A nanobody against an SCP-2 sterol transfer family protein

A helical methionine, ringed by several nanobody side chains in the starting model, marked the binding site on the SCP-2 sterol transfer family protein of Marinomonas spartinae. Nearby lay two more methionines, a phenylalanine and a short strand carrying opposite charges. All structures and effects described here came from a structure prediction model rather than measurement, and real binding may differ.

Target sequence: MSEVKAVFDAMLGRFDADEADDMSAVFQFDMDEGEHYHLSIEDGKCALAEGEHDDPTVTLEMDLQTLKDVMSGELDGMAAFMQGKIRADGDVMLATKLTQIFPH

Starting nanobody sequence: EVQLQASGGGLVQPGGSLRLSCAASGITLDGVILSWYRQAPGKQREVVATIFVDGYTNYQDSVEGRFTISRDMAKNTVYLQMNSLKPEDTAVYFCNALRYNGTLQDYWGQGTQVTVSS

Predicted complex (target, then binder):
């Protein structure tokens, strides 16, 4: 299991279904290290899959260290987003909800 | 009080152009992320274009090459230049500003109707 996959597995375990109650979205993660994952949210459920989704709601680009720092709480996720350490393509408003849906 | 006032919509023929404007008050545009969204009848609101704090821009695939988001810091205004308009671009267009100072603040403008029809 890759280090990147392990981080996404841990992230999935933090999923807050109450925060995602009415959400229908696909978060595509394109890691600078070359791996791709997506999290699909519907009906208060979240599923992780490897690869590129055909029609993501938002695509996020970051390096693994940034993802790890945000998930550990060492880096404020919104600050990382505003500083350009996390780049978003697609529904930017949805991207701001990540820290609520996957709290550290 | 932060206010965003969107304007510039109207009726235009296919292939035509419009420039939407969103004038901000109570907030400066430096340090914020600015987006245009649209909502067509019977559809969910969708992001069209975003300009980030450092000036980087992203576009929805269907409008890339046709639409341009820009901002004028002196006029405190964000723009959406819409060229080569198609009937599928018909929607109410909304501007949005995101600011973060330890608390996320999002602001929405009133919508402006864009109708592309012969």
């Amino acid at each position: 299991m890759s280090e990147v996959k392990a981080v996404f597995d841990a992230m999935l375990g933090r999923f807050d279904a109450d925060e995602a109650d009415d959400m229908s979205a696909v978060f595509q993660f394109d890691m600078d290290e070359g791996e791709h994952y997506h999290l699909s949210i519907e009906d208060g459920k979240c599923a992780l899959a490897e690869g590129e989704h055909d029609d993501p709601t938002v695509t996020l680009e970051m390096d693994l260290q940034t993802l790890k720092d945000v998930m550990s709480g060492e880096l404020d996720g919104m600050a990382a987003f505003m500083q350009g350490k996390i780049r978003a393509d697609g529904d930017v408003m949805l991207a701001t909800k990540l820290t609520q849906i996957f709290p550290h | 009080e932060v206010q965003l006032q969107a304007s510039g919509g109207g009726l235009v023929q296919p292939g035509g152009s419009l420039r939407l404007s969103c004038a901000a008050s109570g907030i400066t545009l430096d340090g914020v992320i600015l987006s245009w969204y649209r909502q067509a009848p019977g559809k969910q609101r969708e992001v069209v274009a975003t300009i980030f704090v450092d000036g980087y821009t992203n576009y929805q695939d269907s409008v890339e090459g046709r639409f341009t988001i820009s901002r004028d810091m002196a006029k405190n205004t964000v723009y959406l230049q819409m060229n080569s308009l198609k009937p599928e671009d018909t929607a109410v267009y909304f501007c949005n500003a995101l600011r973060y100072n330890g608390t996320l603040q999002d602001y929405w403008g009133q919508g402006t109707q864009v109708t592309v029809s012969s």

Residues were numbered sequentially along each chain, not by an antibody scheme, making that methionine target M93. Each round applied one or more mutations to the running best, initially the starting nanobody.

Round 1 introduced T50Y in CDR2, where the threonine rested against target V92. The predicted effect was negative. The variant could not be placed confidently on the target, perhaps because an aromatic ring needed more room than this position offered.

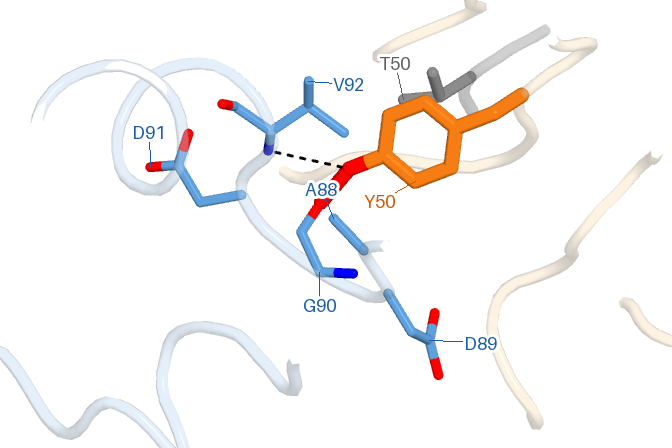
T50Y, with the old side chain in gray, the new one in orange and target residues A88 to V92 in blue. Dashes in these pictures mark polar contacts in a single prediction; the description keeps to bonds found in a majority of the models.

Round 2 tested D54N, neutralizing a CDR2 aspartate that formed a salt bridge with target R87. This had a negative predicted effect and gave no reliable pose. Asparagine may have surrendered the charge pairing while offering nothing in exchange.

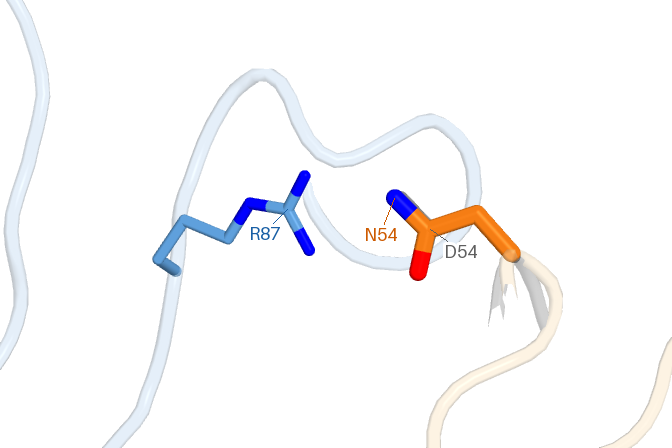
D54N beside target R87, with the variant laid onto the earlier pose.

In round 3, T50E replaced the threonine beside target V92 with an acid. The effect was predicted to be negative, and the complex was uncertain. Like tyrosine, glutamate may have been too long, and target D91 could also have repelled its charge.

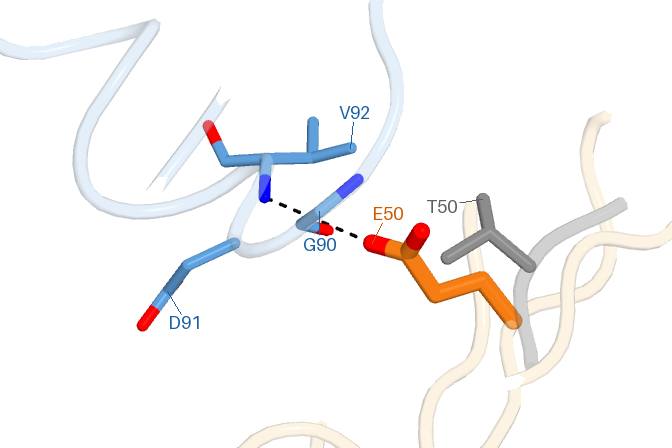
T50E with target G90, D91 and V92.

Round 4 made D106P in CDR3, where the aspartate lay against target M93. A negative effect was predicted. No dependable pose emerged; proline, which restricts the backbone and lacks an amide hydrogen, possibly distorted the end of the loop.

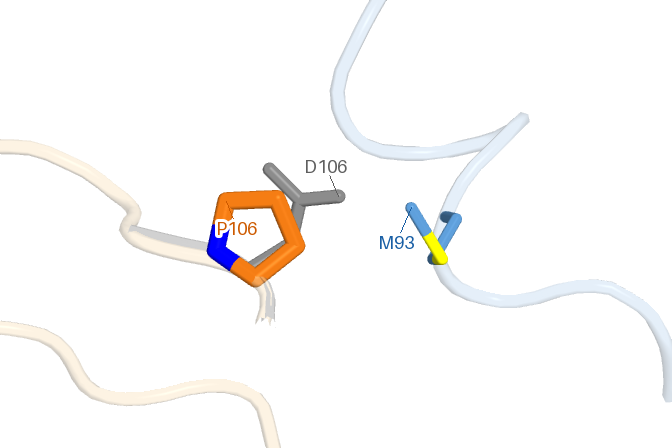
D106P next to target M93.

Round 5 brought N58S to CDR2, where the asparagine hydrogen-bonded to the backbone of target A88 and touched D89. The predicted effect was positive, and N58S entered the running best. Serine kept the D89 contact without the A88 bond, while binder F52 gained contact with target V92 and binder D106 lost target M93. The shorter side chain may have let CDR2 settle more closely against the target.

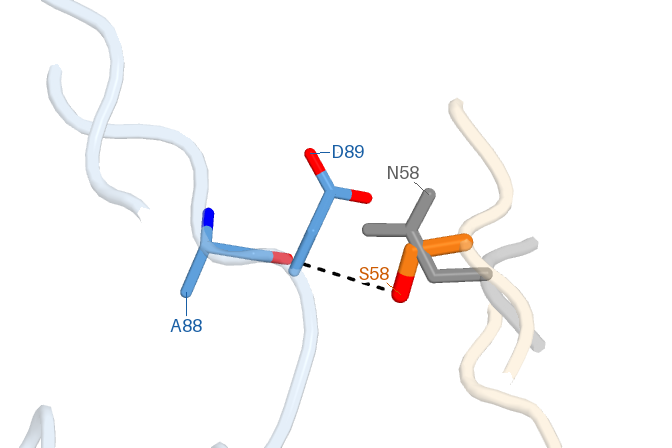
N58S with target A88 and D89.

Round 6 combined F52L+Y56E in CDR2. The phenylalanine had nestled among target F81, A88 and V92, while the tyrosine lay against target R87 and hydrogen-bonded to D89. The predicted effect was strongly negative, with no trustworthy pose. Removing both rings probably cost much of the loop's packing surface, although neither mutation could be blamed individually.

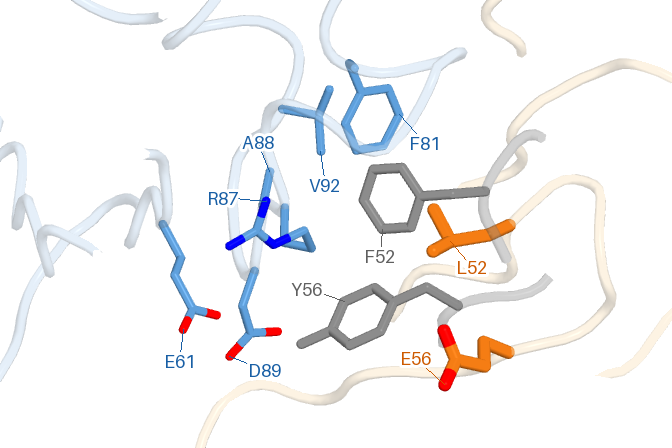
F52L+Y56E among target residues including F81, R87, A88, D89 and V92.

In round 7, Y100F removed the hydroxyl from a CDR3 tyrosine that hydrogen-bonded to target D76 and packed against D76, M78, A79 and M82. Its predicted effect was large and negative, and the nanobody's placement became uncertain. Because the ring remained, the result suggested that the bond to D76 anchored this residue at the edge of the nonpolar patch.

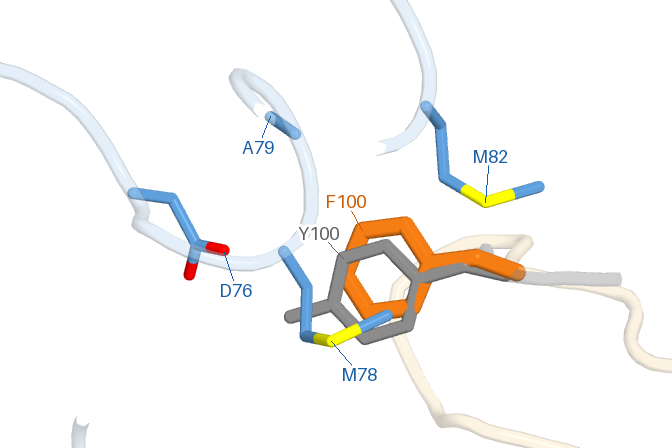
Y100F with target D76, M78, A79 and M82.

Round 8 tried F52L+Y56N, replacing the ring that met target F81, A88 and V92 and the one that met R87 and D89. The pair had a strongly negative predicted effect, and no reliable complex was obtained. With a neutral residue at position 56 faring like glutamate, added charge alone seemed unlikely to explain round 6.

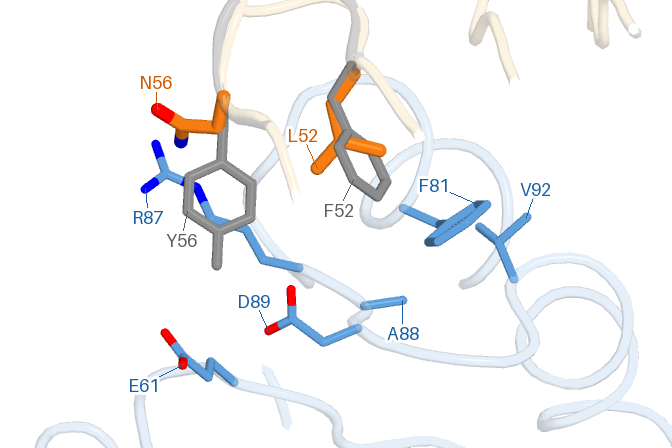
F52L+Y56N laid onto the earlier pose, near target F81, R87, A88, D89 and V92.

Round 9 turned to CDR1 with I33L, at an isoleucine touching target F81 and M82. The prediction was of a negative effect, with the pose unresolved. Leucine matches isoleucine in size and is similarly hydrophobic, so the position of the branch probably mattered for the fit against this helix.

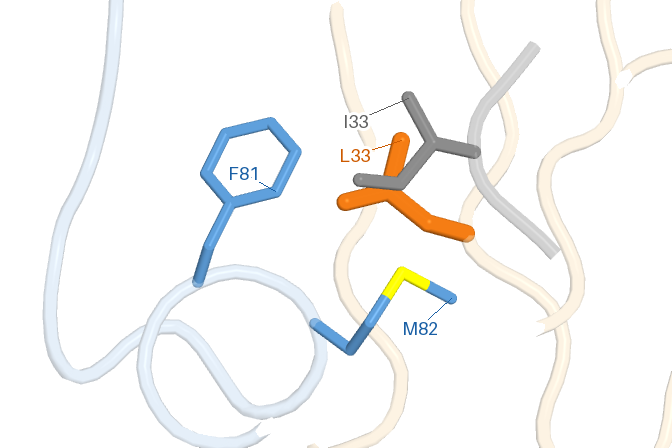
I33L beside target F81 and M82.

Round 10 introduced D54P at the CDR2 aspartate paired with target R87. Here the predicted effect was positive, and D54P was carried forward with N58S. Proline only grazed target M82, Q83 and G84, and binder L104 lost a contact with target M78, so the contacts did not explain the gain. Proline may have stabilized a suitable turn, compensating for the lost salt bridge as asparagine could not.

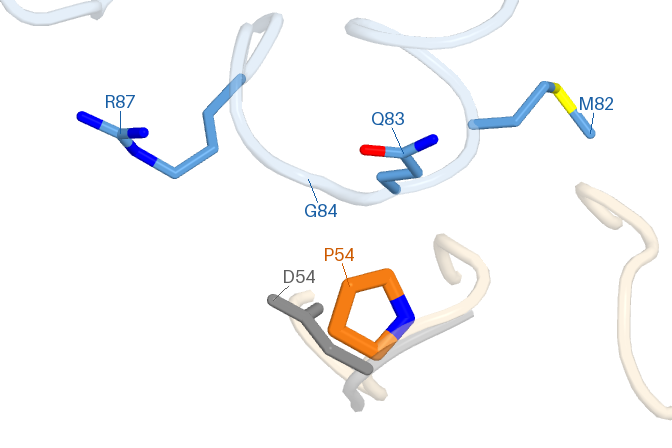
D54P with target M82, Q83, G84 and R87.

Round 11 paired S58L+Y59A in CDR2. In the running best, the serine touched target D89 and hydrogen-bonded to it and to the G90 backbone, whereas the tyrosine only brushed D89. A strongly negative effect was predicted, without a dependable pose. Leucine could not make those side-chain bonds and may have crowded the strand, but its share was not separated from that of Y59A.

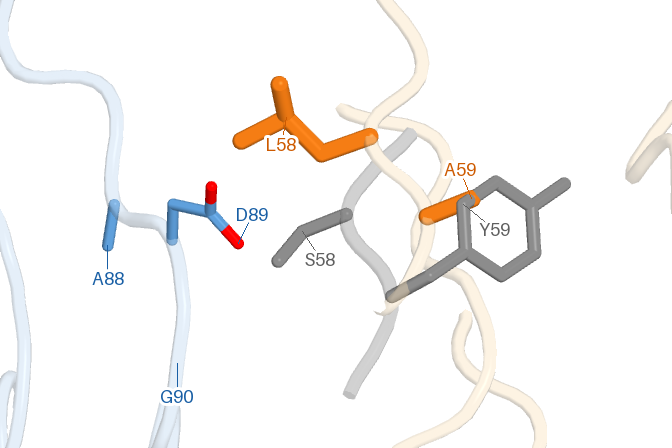
S58L+Y59A along target A88, D89 and G90.

In round 12, R99Y changed a CDR3 arginine that had no consistent contact with the target. The predicted effect was negative. Tyrosine found no regular partner either, leaving the result unexplained by contacts; altered charge or loop shape was a possible cause.

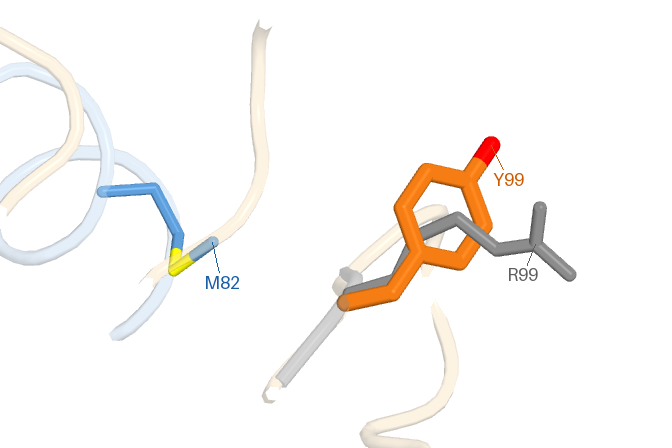
R99Y shown with target M82.

Round 13 tested I33V, shortening the CDR1 side chain that lay on target F81 and M82. The effect was predicted to be strongly negative. Valine retained only M82, and the pose shifted: binder F52 moved from target A88 and V92 to Q83 and G84, binder V47 reached target D89, and binder S58 lost its hydrogen bond to D89. Together with I33L, this suggested that both the reach and the branching of isoleucine helped to position the nanobody.

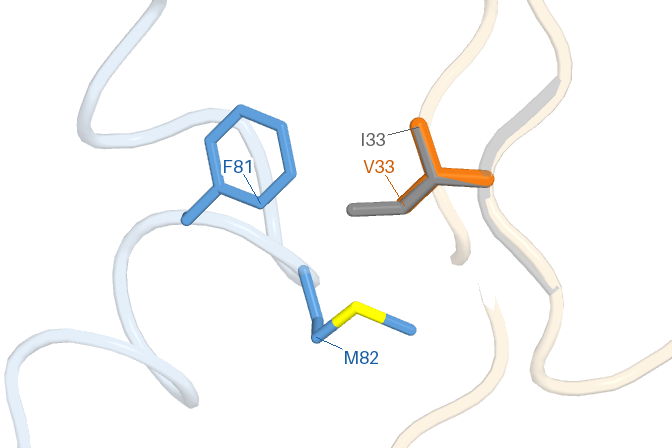
I33V with target F81 and M82, the old binder laid onto the new pose.

Round 14 made N96S at the base of CDR3, where the asparagine had only marginal contact with target M93. This produced a large negative predicted effect and an uncertain complex. So faint a contact hardly accounted for the result, and the asparagine may instead have supported the loop's conformation.

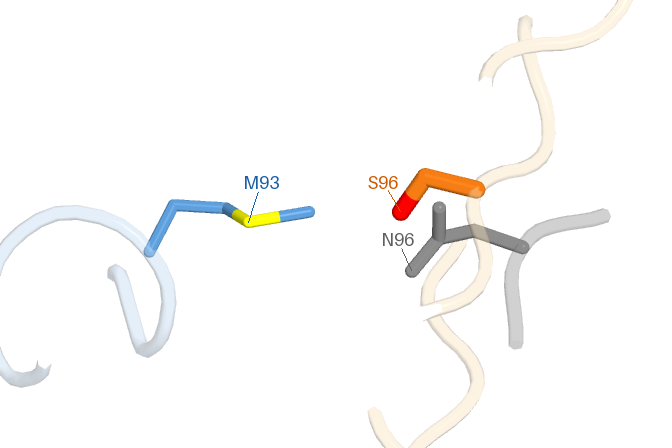
N96S near target M93.

Round 15 placed N96M at the same asparagine on the fringe of target M93. The predicted effect was strongly negative. Methionine did pack against M93, and binder L104 regained target M78, but binder S58 lost its bond to the target G90 backbone. Since both a smaller polar residue and a larger nonpolar one fared poorly, the amide plausibly had a structural role that extra packing could not replace.

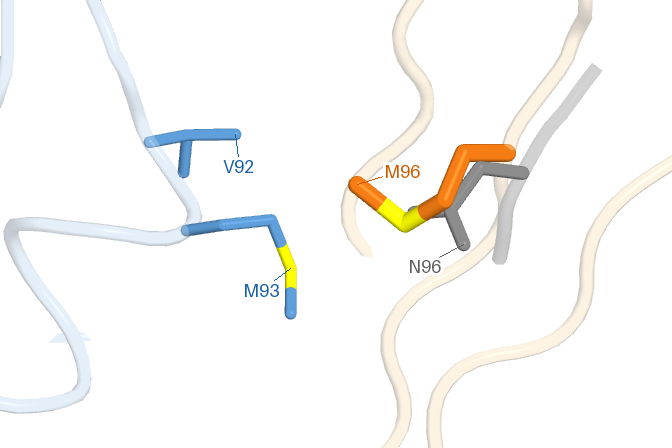
N96M with target V92 and M93.

Round 16 combined Y59K+D106I, changing a CDR2 tyrosine that skimmed target D89 and a CDR3 aspartate that by then had no persistent target contact. Together they had a positive predicted effect, and both joined the running best. Lysine still only skimmed D89, whereas isoleucine packed against target M93. A hydrophobic neighbour for that methionine was a plausible benefit, as was a less negative binder near an acidic surface, but neither mutation was tested alone.

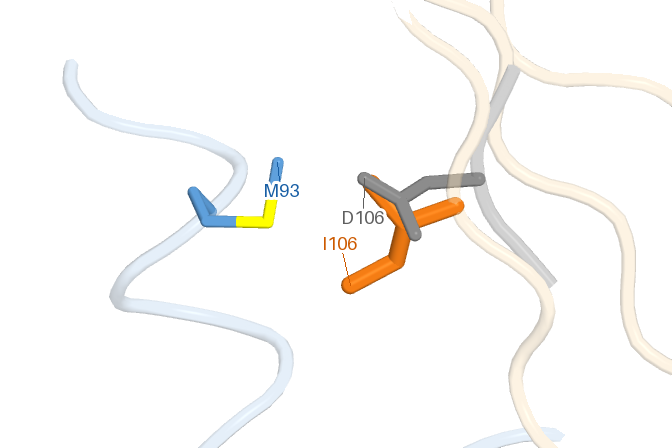
D106I beside target M93.

In round 17, Y56L replaced the CDR2 tyrosine that lay along target R87 and now hydrogen-bonded to the A88 backbone. The predicted effect was negative by a wide margin. Leucine made no lasting contact, and binder I33, F52 and S58 lost target M82, A88 and D89, respectively, while framework residues Y37 and V47 picked up target D91. The tyrosine's ring and hydrogen bond apparently helped to hold the wider interface in register.

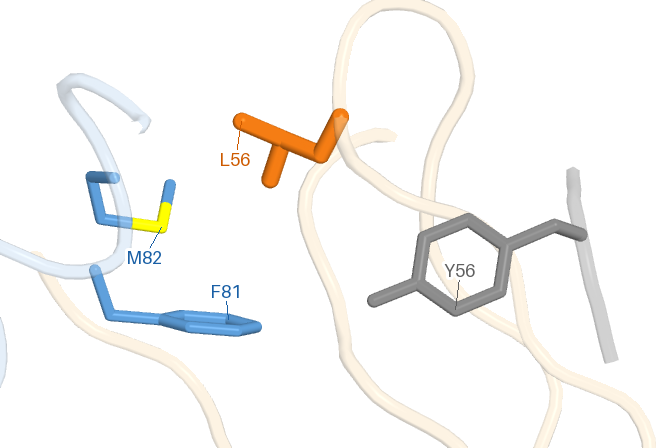
Y56L with target F81 and M82, the old binder laid onto the new pose.

Round 18 tried P54R+Y56T in CDR2, where the proline lightly touched target M82, Q83 and G84 and the tyrosine engaged R87 and the A88 backbone. The prediction showed a strongly negative effect and no reliable placement. Losing the tyrosine may have been sufficient, although arginine could also have loosened the turn or repelled target R87.

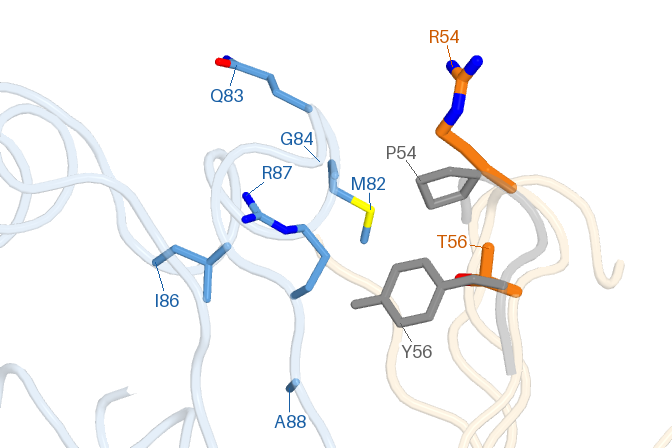
P54R+Y56T with target M82, Q83, G84, I86, R87 and A88.

Round 19 introduced V53N+Y56I in CDR2, altering a valine in glancing contact with target M82 and the tyrosine that met R87 and A88. Their predicted effect was strongly negative. Neither new residue held a steady contact, and the same gains and losses appeared elsewhere as with Y56L. That resemblance pointed to the missing tyrosine, without excluding a contribution from V53N.

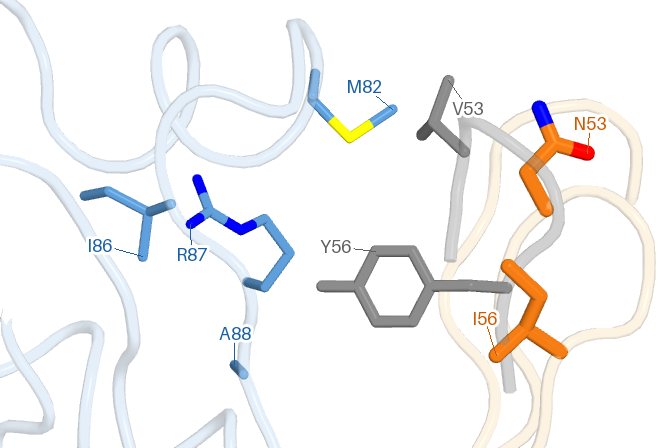
V53N+Y56I with target M82, I86, R87 and A88.

The best design overall carried N58S+D54P+Y59K+D106I. Relative to the start, the combined predicted effect was strongly positive, and the interface was modelled with confidence.

Final nanobody sequence: EVQLQASGGGLVQPGGSLRLSCAASGITLDGVILSWYRQAPGKQREVVATIFVPGYTSKQDSVEGRFTISRDMAKNTVYLQMNSLKPEDTAVYFCNALRYNGTLQIYWGQGTQVTVSS

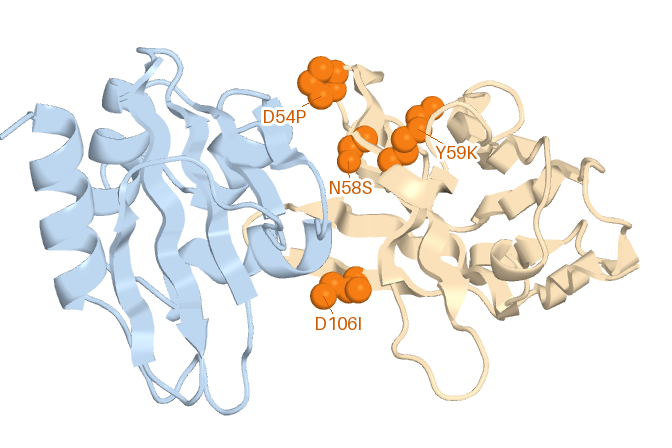
The whole final complex, with the target in pale blue, the binder in pale orange and side chains that differ from the start as orange spheres.

Against this target, the predictions favored closely fitted hydrophobic side chains over the helices, bordered by hydrogen-bonding tyrosines. Binder I33 covered target F81 and M82, and binder F52 met target F81, A88 and V92, although F52 was never mutated alone. Binder position 100 called for tyrosine, with its hydroxyl on target D76 and its ring against M78, A79 and M82. So did position 56, against target R87 and the A88 backbone. A small polar serine suited position 58 beside target D89. Binder L98 and I106 gave target M93 aliphatic neighbours and binder L104 covered target T96, though neither leucine was varied.

Around these contacts, the predictions favored threonine at binder position 50, proline at 54, asparagine at 96 and arginine at 99. They argued against bulky or acidic replacements at 50, proline at 106, aliphatic residues at 56, and even conservative changes at 33 and 100. Preserving the fit of the loops appeared to matter more for predicted binding than keeping the salt bridge to target R87 or simply adding hydrophobic contact.